# Reading a minibinder's interface with UPF0102 protein ABXS70_15225

The binder covers a surface of UPF0102 protein ABXS70_15225 made up of a helix, the loops and strands beside it, and the end of the chain.

Target sequence: MVSSGSGQKPNGRLSRQQKGRIGEAEACRWLEEKEYRILQRNWRCRSGEVDIIAAREELLIFVEVRSRSSAAAFGTPQESVNQRKMQQVRATAAVYIQLNGEHDRQIRFDVIGVMIDNAGNIGSVHHVENAF

Starting binder, 64 residues: MEKSYEEDLEEALEDEELLEKFRERLAKLPNGGNLAREIVEVLDEFFEEWKERKRRRRRRRRRR

A model of the two together, with the target as the first chain:
């Protein structure tokens, strides 16, 4: 359950932070619809942050969520995560796996792109498995 | 005495030069197979290297 503070007032002028929260919530809903169980949101250590950690059966996934307002802003063919971010997420996942004893699970690194307009309406969700 | 593995690991992750090498090695690992074990093995090697650097620093201080 998302505990949302609704301190942000006008829907027509969403900040980047508000869009990020909406995009992340939609990614979780998408994953739950696909029968993933959400284990962590915004899990952090000194090496970085992972937006979503989820599981389905023996599979453990680490998900980077990308929220965008326009297909043109991310309209290139790939929803690529830059190399530094990919490295950071893998390092953070390593720490998570070690601290939680998940050494024997299958893991996967995914990207979920969420199109969100300036009013907060969800346009589309693109889930790229094995993205990095 | 360090209190726990987790506290030592967090300190090790502050070594930016070593962390960058760790990140680069992780990025080269192919997906699939035993990836969870492989990334933890790379983490273990990183942590051992950090401990060795710490040992070398203590030896220098003791000599002078």
């Amino acid at each position: 359950m998302v505990s949302s503070g609704s301190g942000q007032k006008p829907n027509g002028r969403l900040s980047r932070q508000q869009k990020g929260r909406i995009g992340e919530a939609e990614a979780c809903r998408w994953l739950e619809e696909k029968e993933y169980r959400i284990l962590q949101r915004n899990w952090r250590c000194r090496s970085g942050e992972v937006d979503i950690i989820a599981a389905r059966e023996e599979l453990l996934i680490f998900v980077e969520v990308r929220s965008r307002s326009s297909a043109a802003a991310f309209g290139t063919p790939q929803e690529s995560v830059n190399q530094r971010k990919m490295q950071q997420v893998r390092a953070t996942a390593a720490v998570y796996i070690q601290l939680n004893g998940e050494h024997d699970r299958q893991i996967r690194f995914d990207v979920i792109g969420v199109m969100i307009d300036n009013a907060g309406n969800i346009g589309s969700v693109h889930h790229v498995e094995n993205a990095f | 005495m360090e209190k726990s593995y987790e506290e030592d690991l967090e300190e090790a992750l502050e070594d930016e030069e070593l962390l960058e090498k760790f990140r680069e090695r992780l990025a080269k690992l192919p997906n699939g197979g035993n990836l969870a074990r492989e990334i933890v093995e790379v983490l273990d090697e990183f942590f051992e290297e950090w401990k060795e650097r710490k040992r070398r620093r203590r030896r220098r201080r003791r000599r002078r």

Every structure and binding effect described here is calculated, and nothing has been measured. Each round makes substitutions in the binder and compares the result with the baseline, the best design so far.

## Along the binder's helices

Q: Binder Glu6 rests on target Leu99, while binder Arg37 touches His103 and forms a salt bridge with Asp104. What do E6D and R37N do?

A: Predicted binding is greatly reduced. Both shorter side chains only graze their partners, and the salt bridge disappears. Lost reach and charge pairing are plausible causes.

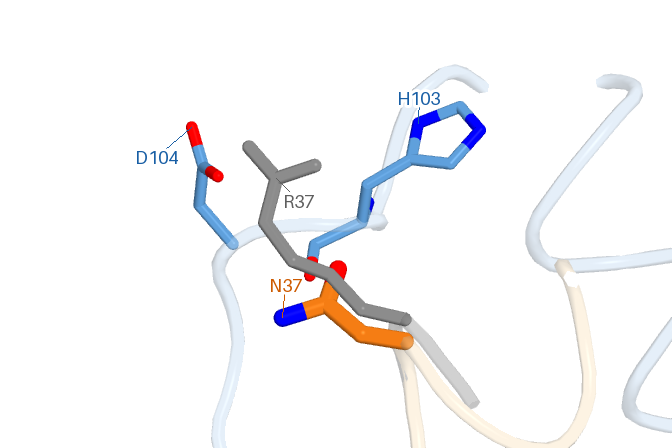
R37N near target His103 and Asp104, with the old side chain gray, the new one orange and target residues blue. In every panel, a dashed line is a polar contact in that particular model; a bond that most other predictions lack is treated as absent in the text.

Q: Binder Leu26 lies against target Arg90 and Ala91, and binder Ala36 against His103 and Ile107. How do L26E and A36T fare?

A: The calculation strongly disfavors them. Glu26 loses Ala91 and a backbone hydrogen bond to Arg90. Thr36 gains hydrogen bonds to the target backbone, but these may not repay the loss of leucine's nonpolar contact.

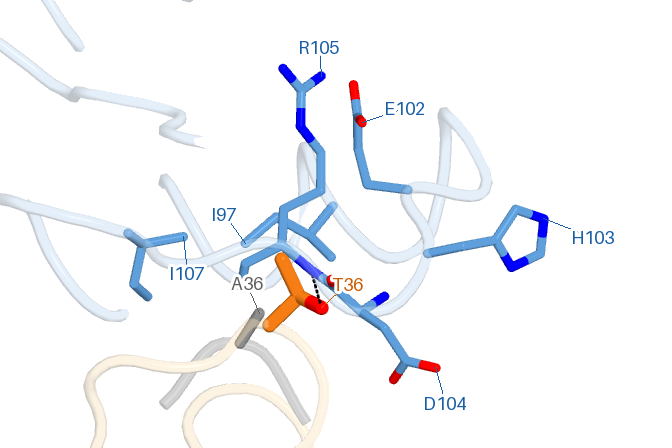
A36T among target Ile97, His103, Asp104, Arg105 and Ile107.

Q: Binder Leu9 grazes target Val95. What if L9W accompanies A36E, at the binder's contact with His103 and Ile107?

A: The pair is predicted to be very damaging. No reliable arrangement of the complex emerges, so crowding by either larger residue is only a guess.

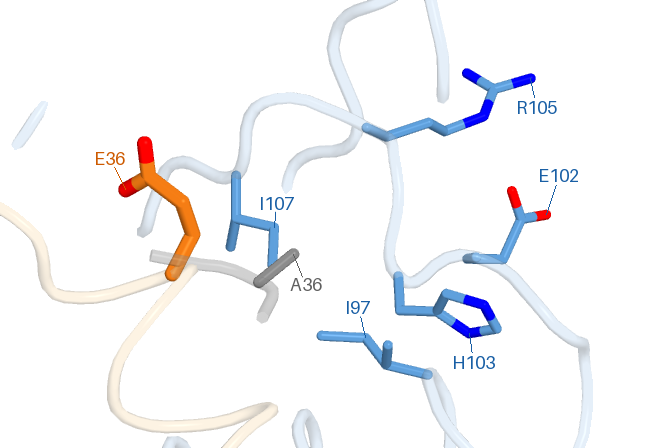
A36E near target Ile97, His103 and Ile107.

Q: Binder Tyr5 hydrogen-bonds to target Gln98 and touches Leu99; binder Glu14 forms a salt bridge with Arg46. What follows from Y5M and E14N?

A: This variant is predicted to bind more weakly. Met5 makes no lasting contact, and Asn14 offers Arg46 only a neutral hydrogen bond. Either loss could matter.

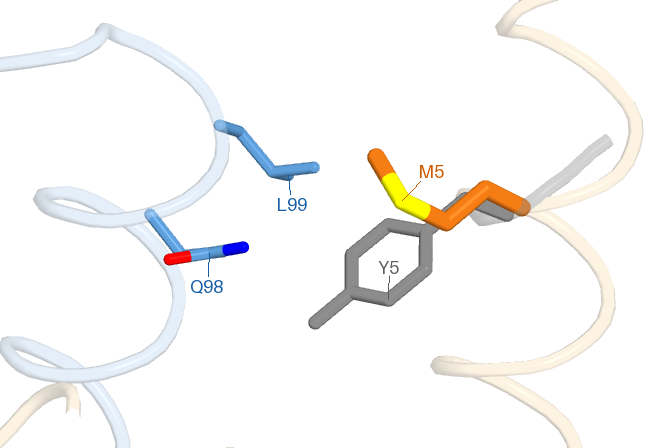
Y5M beside target Gln98 and Leu99.

Q: What about E6D, at the contact with target Leu99, together with A36F, facing His103 and Ile107?

A: Predicted binding is sharply reduced, and the binder's placement becomes uncertain. A ring may be too large for position 36, though E6D could contribute.

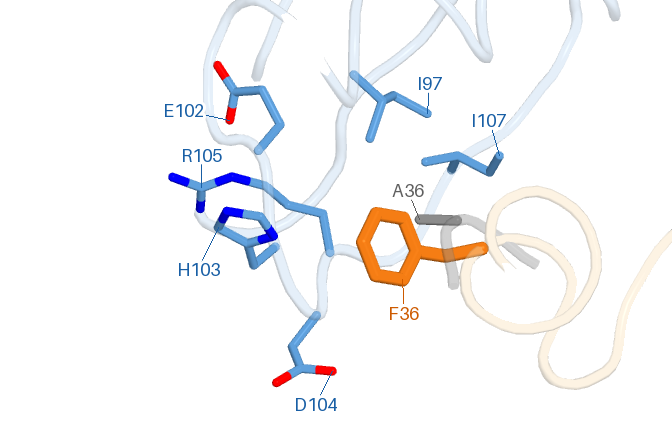
A36F near target Ile97, His103 and Ile107.

## The middle helix and its adjoining loop

Q: Binder Arg23 hydrogen-bonds to the backbone of target Ser47, and binder Leu35 touches Ile107 and Phe109. What do R23L and L35F bring?

A: They are predicted to boost binding, and both enter the baseline. Leu23 lies against target Gln87 and Gln88, and Phe35 against Gln106. Binder Asn34 and Ala36 gain backbone-to-backbone hydrogen bonds with Ile107 and Arg105, while hydrogen bonds to Arg90 are lost. Better seating along the target strand may explain the gain, which neither substitution can claim alone.

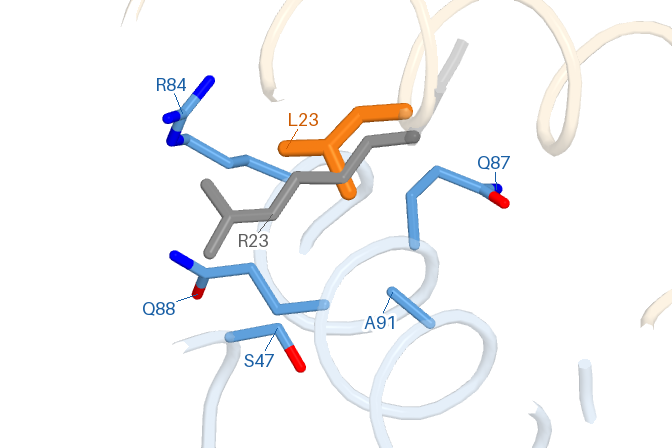
R23L near target Ser47, Gln87 and Gln88.

Q: With binder Leu23 on target Gln87 and Gln88, and binder Phe35 on Gln106, how do L23F and F35R compare?

A: Predicted binding is essentially unchanged, so the baseline stands. Phe23 also reaches target Arg84 and Ala91, and hydrogen bonds to Arg90 return, but Arg35 hardly meets the target. Gains and losses may cancel.

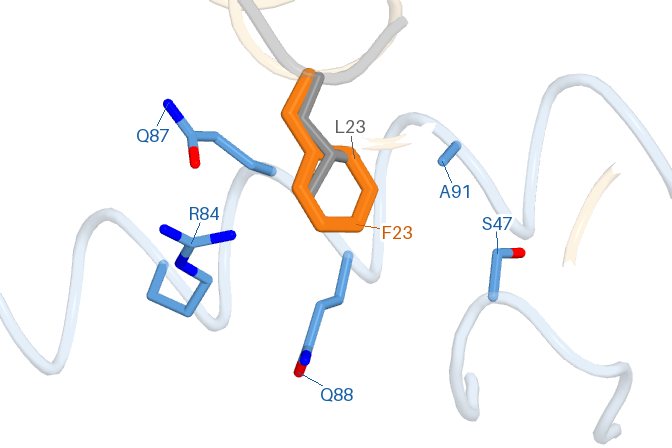
L23F near target Arg84, Gln87, Gln88 and Ala91.

## The flanks of the target helix

Q: Binder Glu14 pairs with target Arg46, and binder Ala36 now nestles against Ile97, His103 and Arg105. What do E14N and A36N do?

A: They are predicted to diminish binding greatly. The salt bridge gives way to a hydrogen bond, Asn36 leaves Ile97 and His103, and the Asn34 backbone bond to target Ile107 disappears. A larger residue at 36 may unseat the neighboring loop.

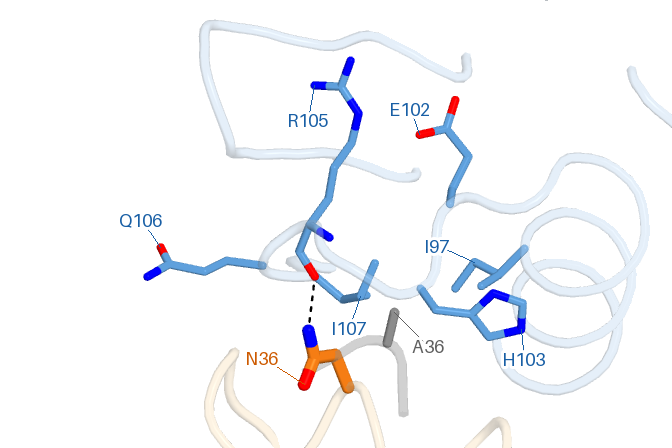
A36N near target Ile97, His103, Arg105 and Ile107.

Q: Binder Glu6 touches target Leu99, and binder Val40 touches Ile97 and His103. What comes of E6S and V40A?

A: The calculation disfavors the pair. Both smaller residues merely brush the target, probably leaving the interface less well filled.

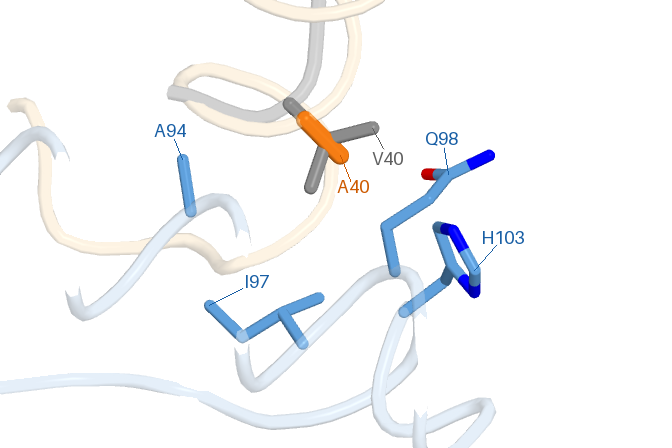
V40A near target Ile97, Gln98 and His103.

Q: Consider E14Q, at the salt bridge with target Arg46, and L26Q, on Arg90 and Ala91. What is the effect?

A: Much weaker binding is predicted. Gln14 bonds to the Arg46 backbone, and Gln26 hydrogen-bonds to Arg90 but leaves Ala91. These bonds seem poor replacements for a charge pair and a nonpolar contact.

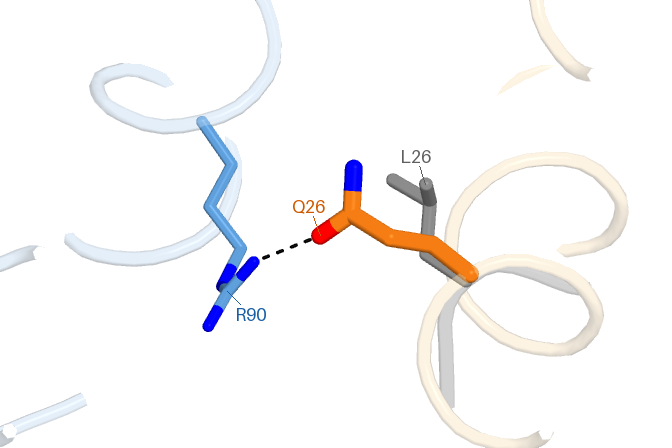
L26Q beside target Arg90, with the old binder laid onto the new pose.

Q: Binder Leu23 meets target Gln87 and Gln88, and binder Val40 meets Ile97 and His103. How do L23S and V40Y fare?

A: They are predicted to be highly damaging. The model cannot place the binder with confidence, so lost contact at 23 and crowding at 40 remain conjectures.

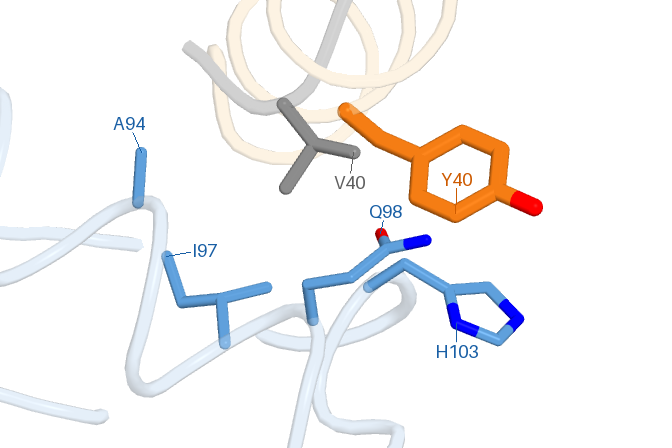
V40Y near target Ile97, Gln98 and His103.

Q: Binder Gly33 skims target Ile107 and Phe109, and binder Ala36 meets Ile97, His103 and Arg105. What happens with G33F and A36Y?

A: Predicted binding is heavily reduced. Phe33 contacts target Arg90, Ile107 and Phe109, but Tyr36 loses the backbone bond to Arg105, and binder Glu10 leaves Arg46. The rings may push the binder out of position.

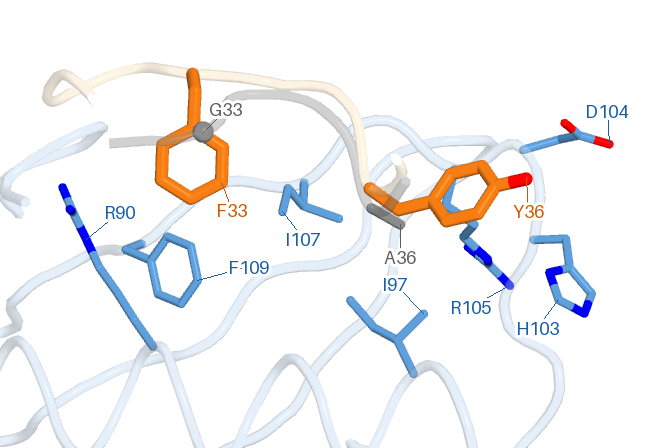
G33F and A36Y near target Arg90, Ile97, His103, Arg105, Ile107 and Phe109.

## Around target Arg46 and Arg90

Q: Binder Leu13 touches target Arg46 and Ser47, next to the salt bridge from Glu14. What do L13V and E14D change?

A: The variant is predicted to bind far more weakly. Val13 loses Ser47, and Asp14 keeps the salt bridge but no longer lies along Arg46. Length appears to matter as well as charge.

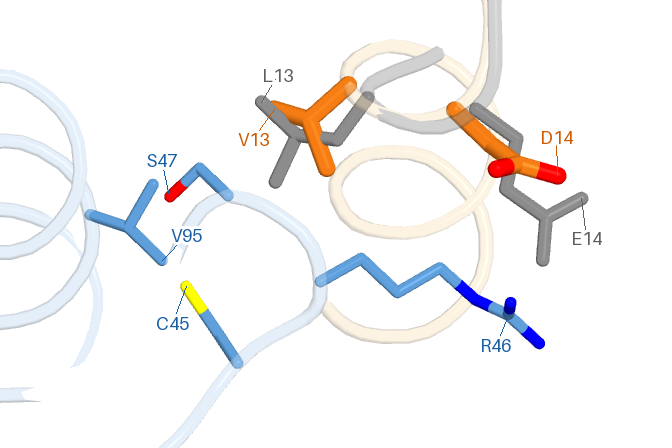
L13V and E14D near target Cys45, Arg46, Ser47 and Val95.

Q: Binder Leu26 covers target Arg90 and Ala91, and binder Asp44 hydrogen-bonds to Gln98. What about L26Q with D44K?

A: The calculation strongly disfavors them and yields no trustworthy complex. This fits the other polar replacements of Leu26, although the charge reversal could also be responsible.

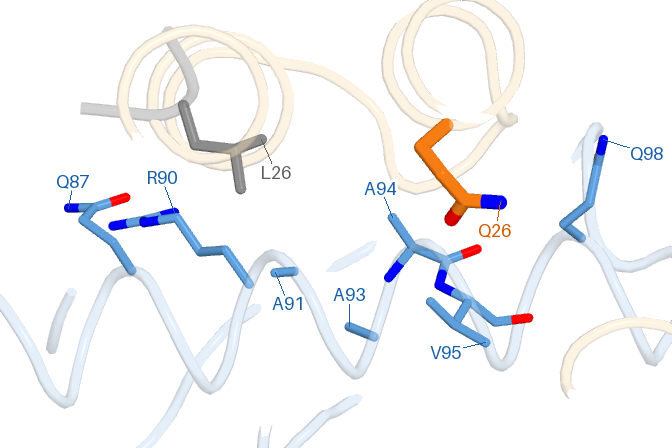
L26Q near target Gln87, Arg90 and Ala91, with the variant laid onto the earlier design's pose.

Q: Binder Glu10 touches target Cys45 and forms a salt bridge and hydrogen bond with Arg46; binder Leu19 has no lasting contact. What do E10M and L19F do?

A: Predicted binding is improved, and both join the baseline. Met10 gives up the polar bonds but stays against Cys45 and Arg46, while Phe19 reaches target Ser47 and Ala91. The backbone of binder Leu26, Leu29 and Pro30 gains hydrogen bonds to Arg90. Added nonpolar contact plausibly outweighs the lost charge pair.

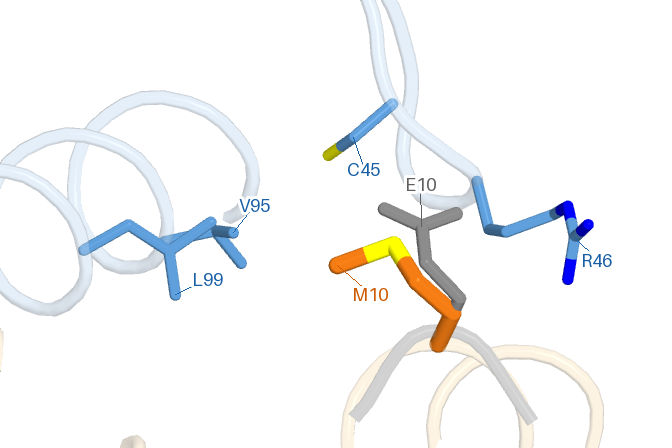
E10M near target Cys45, Arg46, Val95 and Leu99.

Q: The backbones of binder Ala27 and Leu29 hydrogen-bond to target Gln87 and Arg90, respectively. How do A27L and L29A fare?

A: They are predicted to diminish binding. Both bonds vanish, as does the one from binder Leu26 to Arg90. These side chains may help position the backbone.

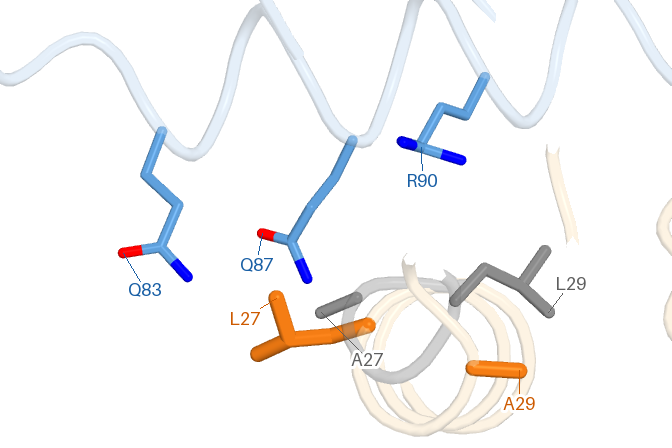
A27L and L29A near target Gln83, Gln87 and Arg90.

Q: What results from E14D, at the salt bridge with target Arg46, plus L29V, at the backbone bond to Arg90?

A: Predicted binding is reduced. Asp14 retains its Arg46 contacts, but Val29 only grazes Arg90 and binder Leu26 loses it altogether. That loosening is a likely cause.

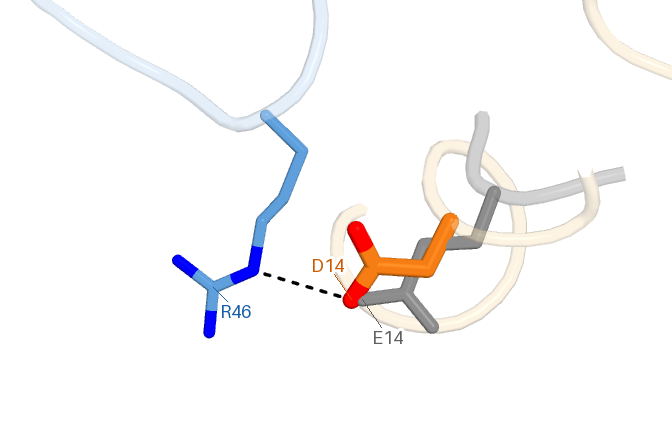
E14D beside target Arg46.

## The interface as a whole

The best design carries E10M, L19F, R23L and L35F, and is predicted to bind more tightly than the start, with a confidently modelled interface.

Final binder: MEKSYEEDLMEALEDEELFEKFLERLAKLPNGGNFAREIVEVLDEFFEEWKERKRRRRRRRRRR

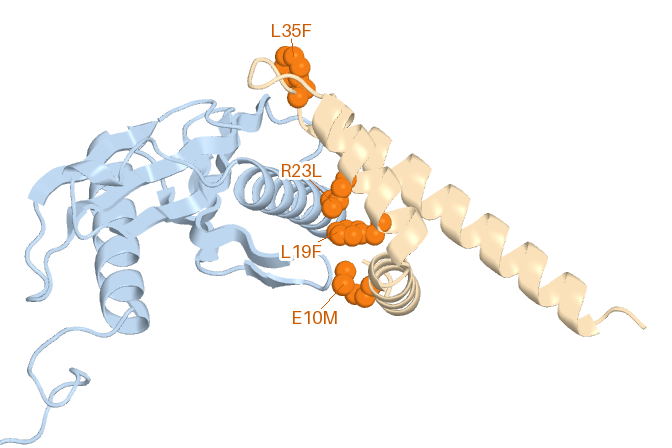
The final complex, with the target pale blue, the binder pale orange and side chains that differ from the start as orange spheres.

Since substitutions came in pairs, lessons about single positions are inferences. The predictions favor nonpolar binder side chains along the target helix and the loop holding Arg46: Met10, Leu13, Phe19, Leu26, Val40 and leucine or perhaps phenylalanine at 23. Binder Ile39 and Leu43, never varied, cover target Ala94 and its neighbors.

Around that core, they favor Tyr5 at target Gln98, Glu6 at Leu99, Glu14 paired with Arg46 and Arg37 paired with Asp104. The binder's backbone contributes too, holding target Gln87 and Arg90 through the stretch containing Ala27 and Leu29, and Ile107 and Arg105 through Asn34 and Ala36, on either side of Phe35.

The calculations argue against anything larger than alanine at binder position 36, polar residues at 26, shortening or neutralizing Glu14, and trimming Leu13, Leu29 or Val40.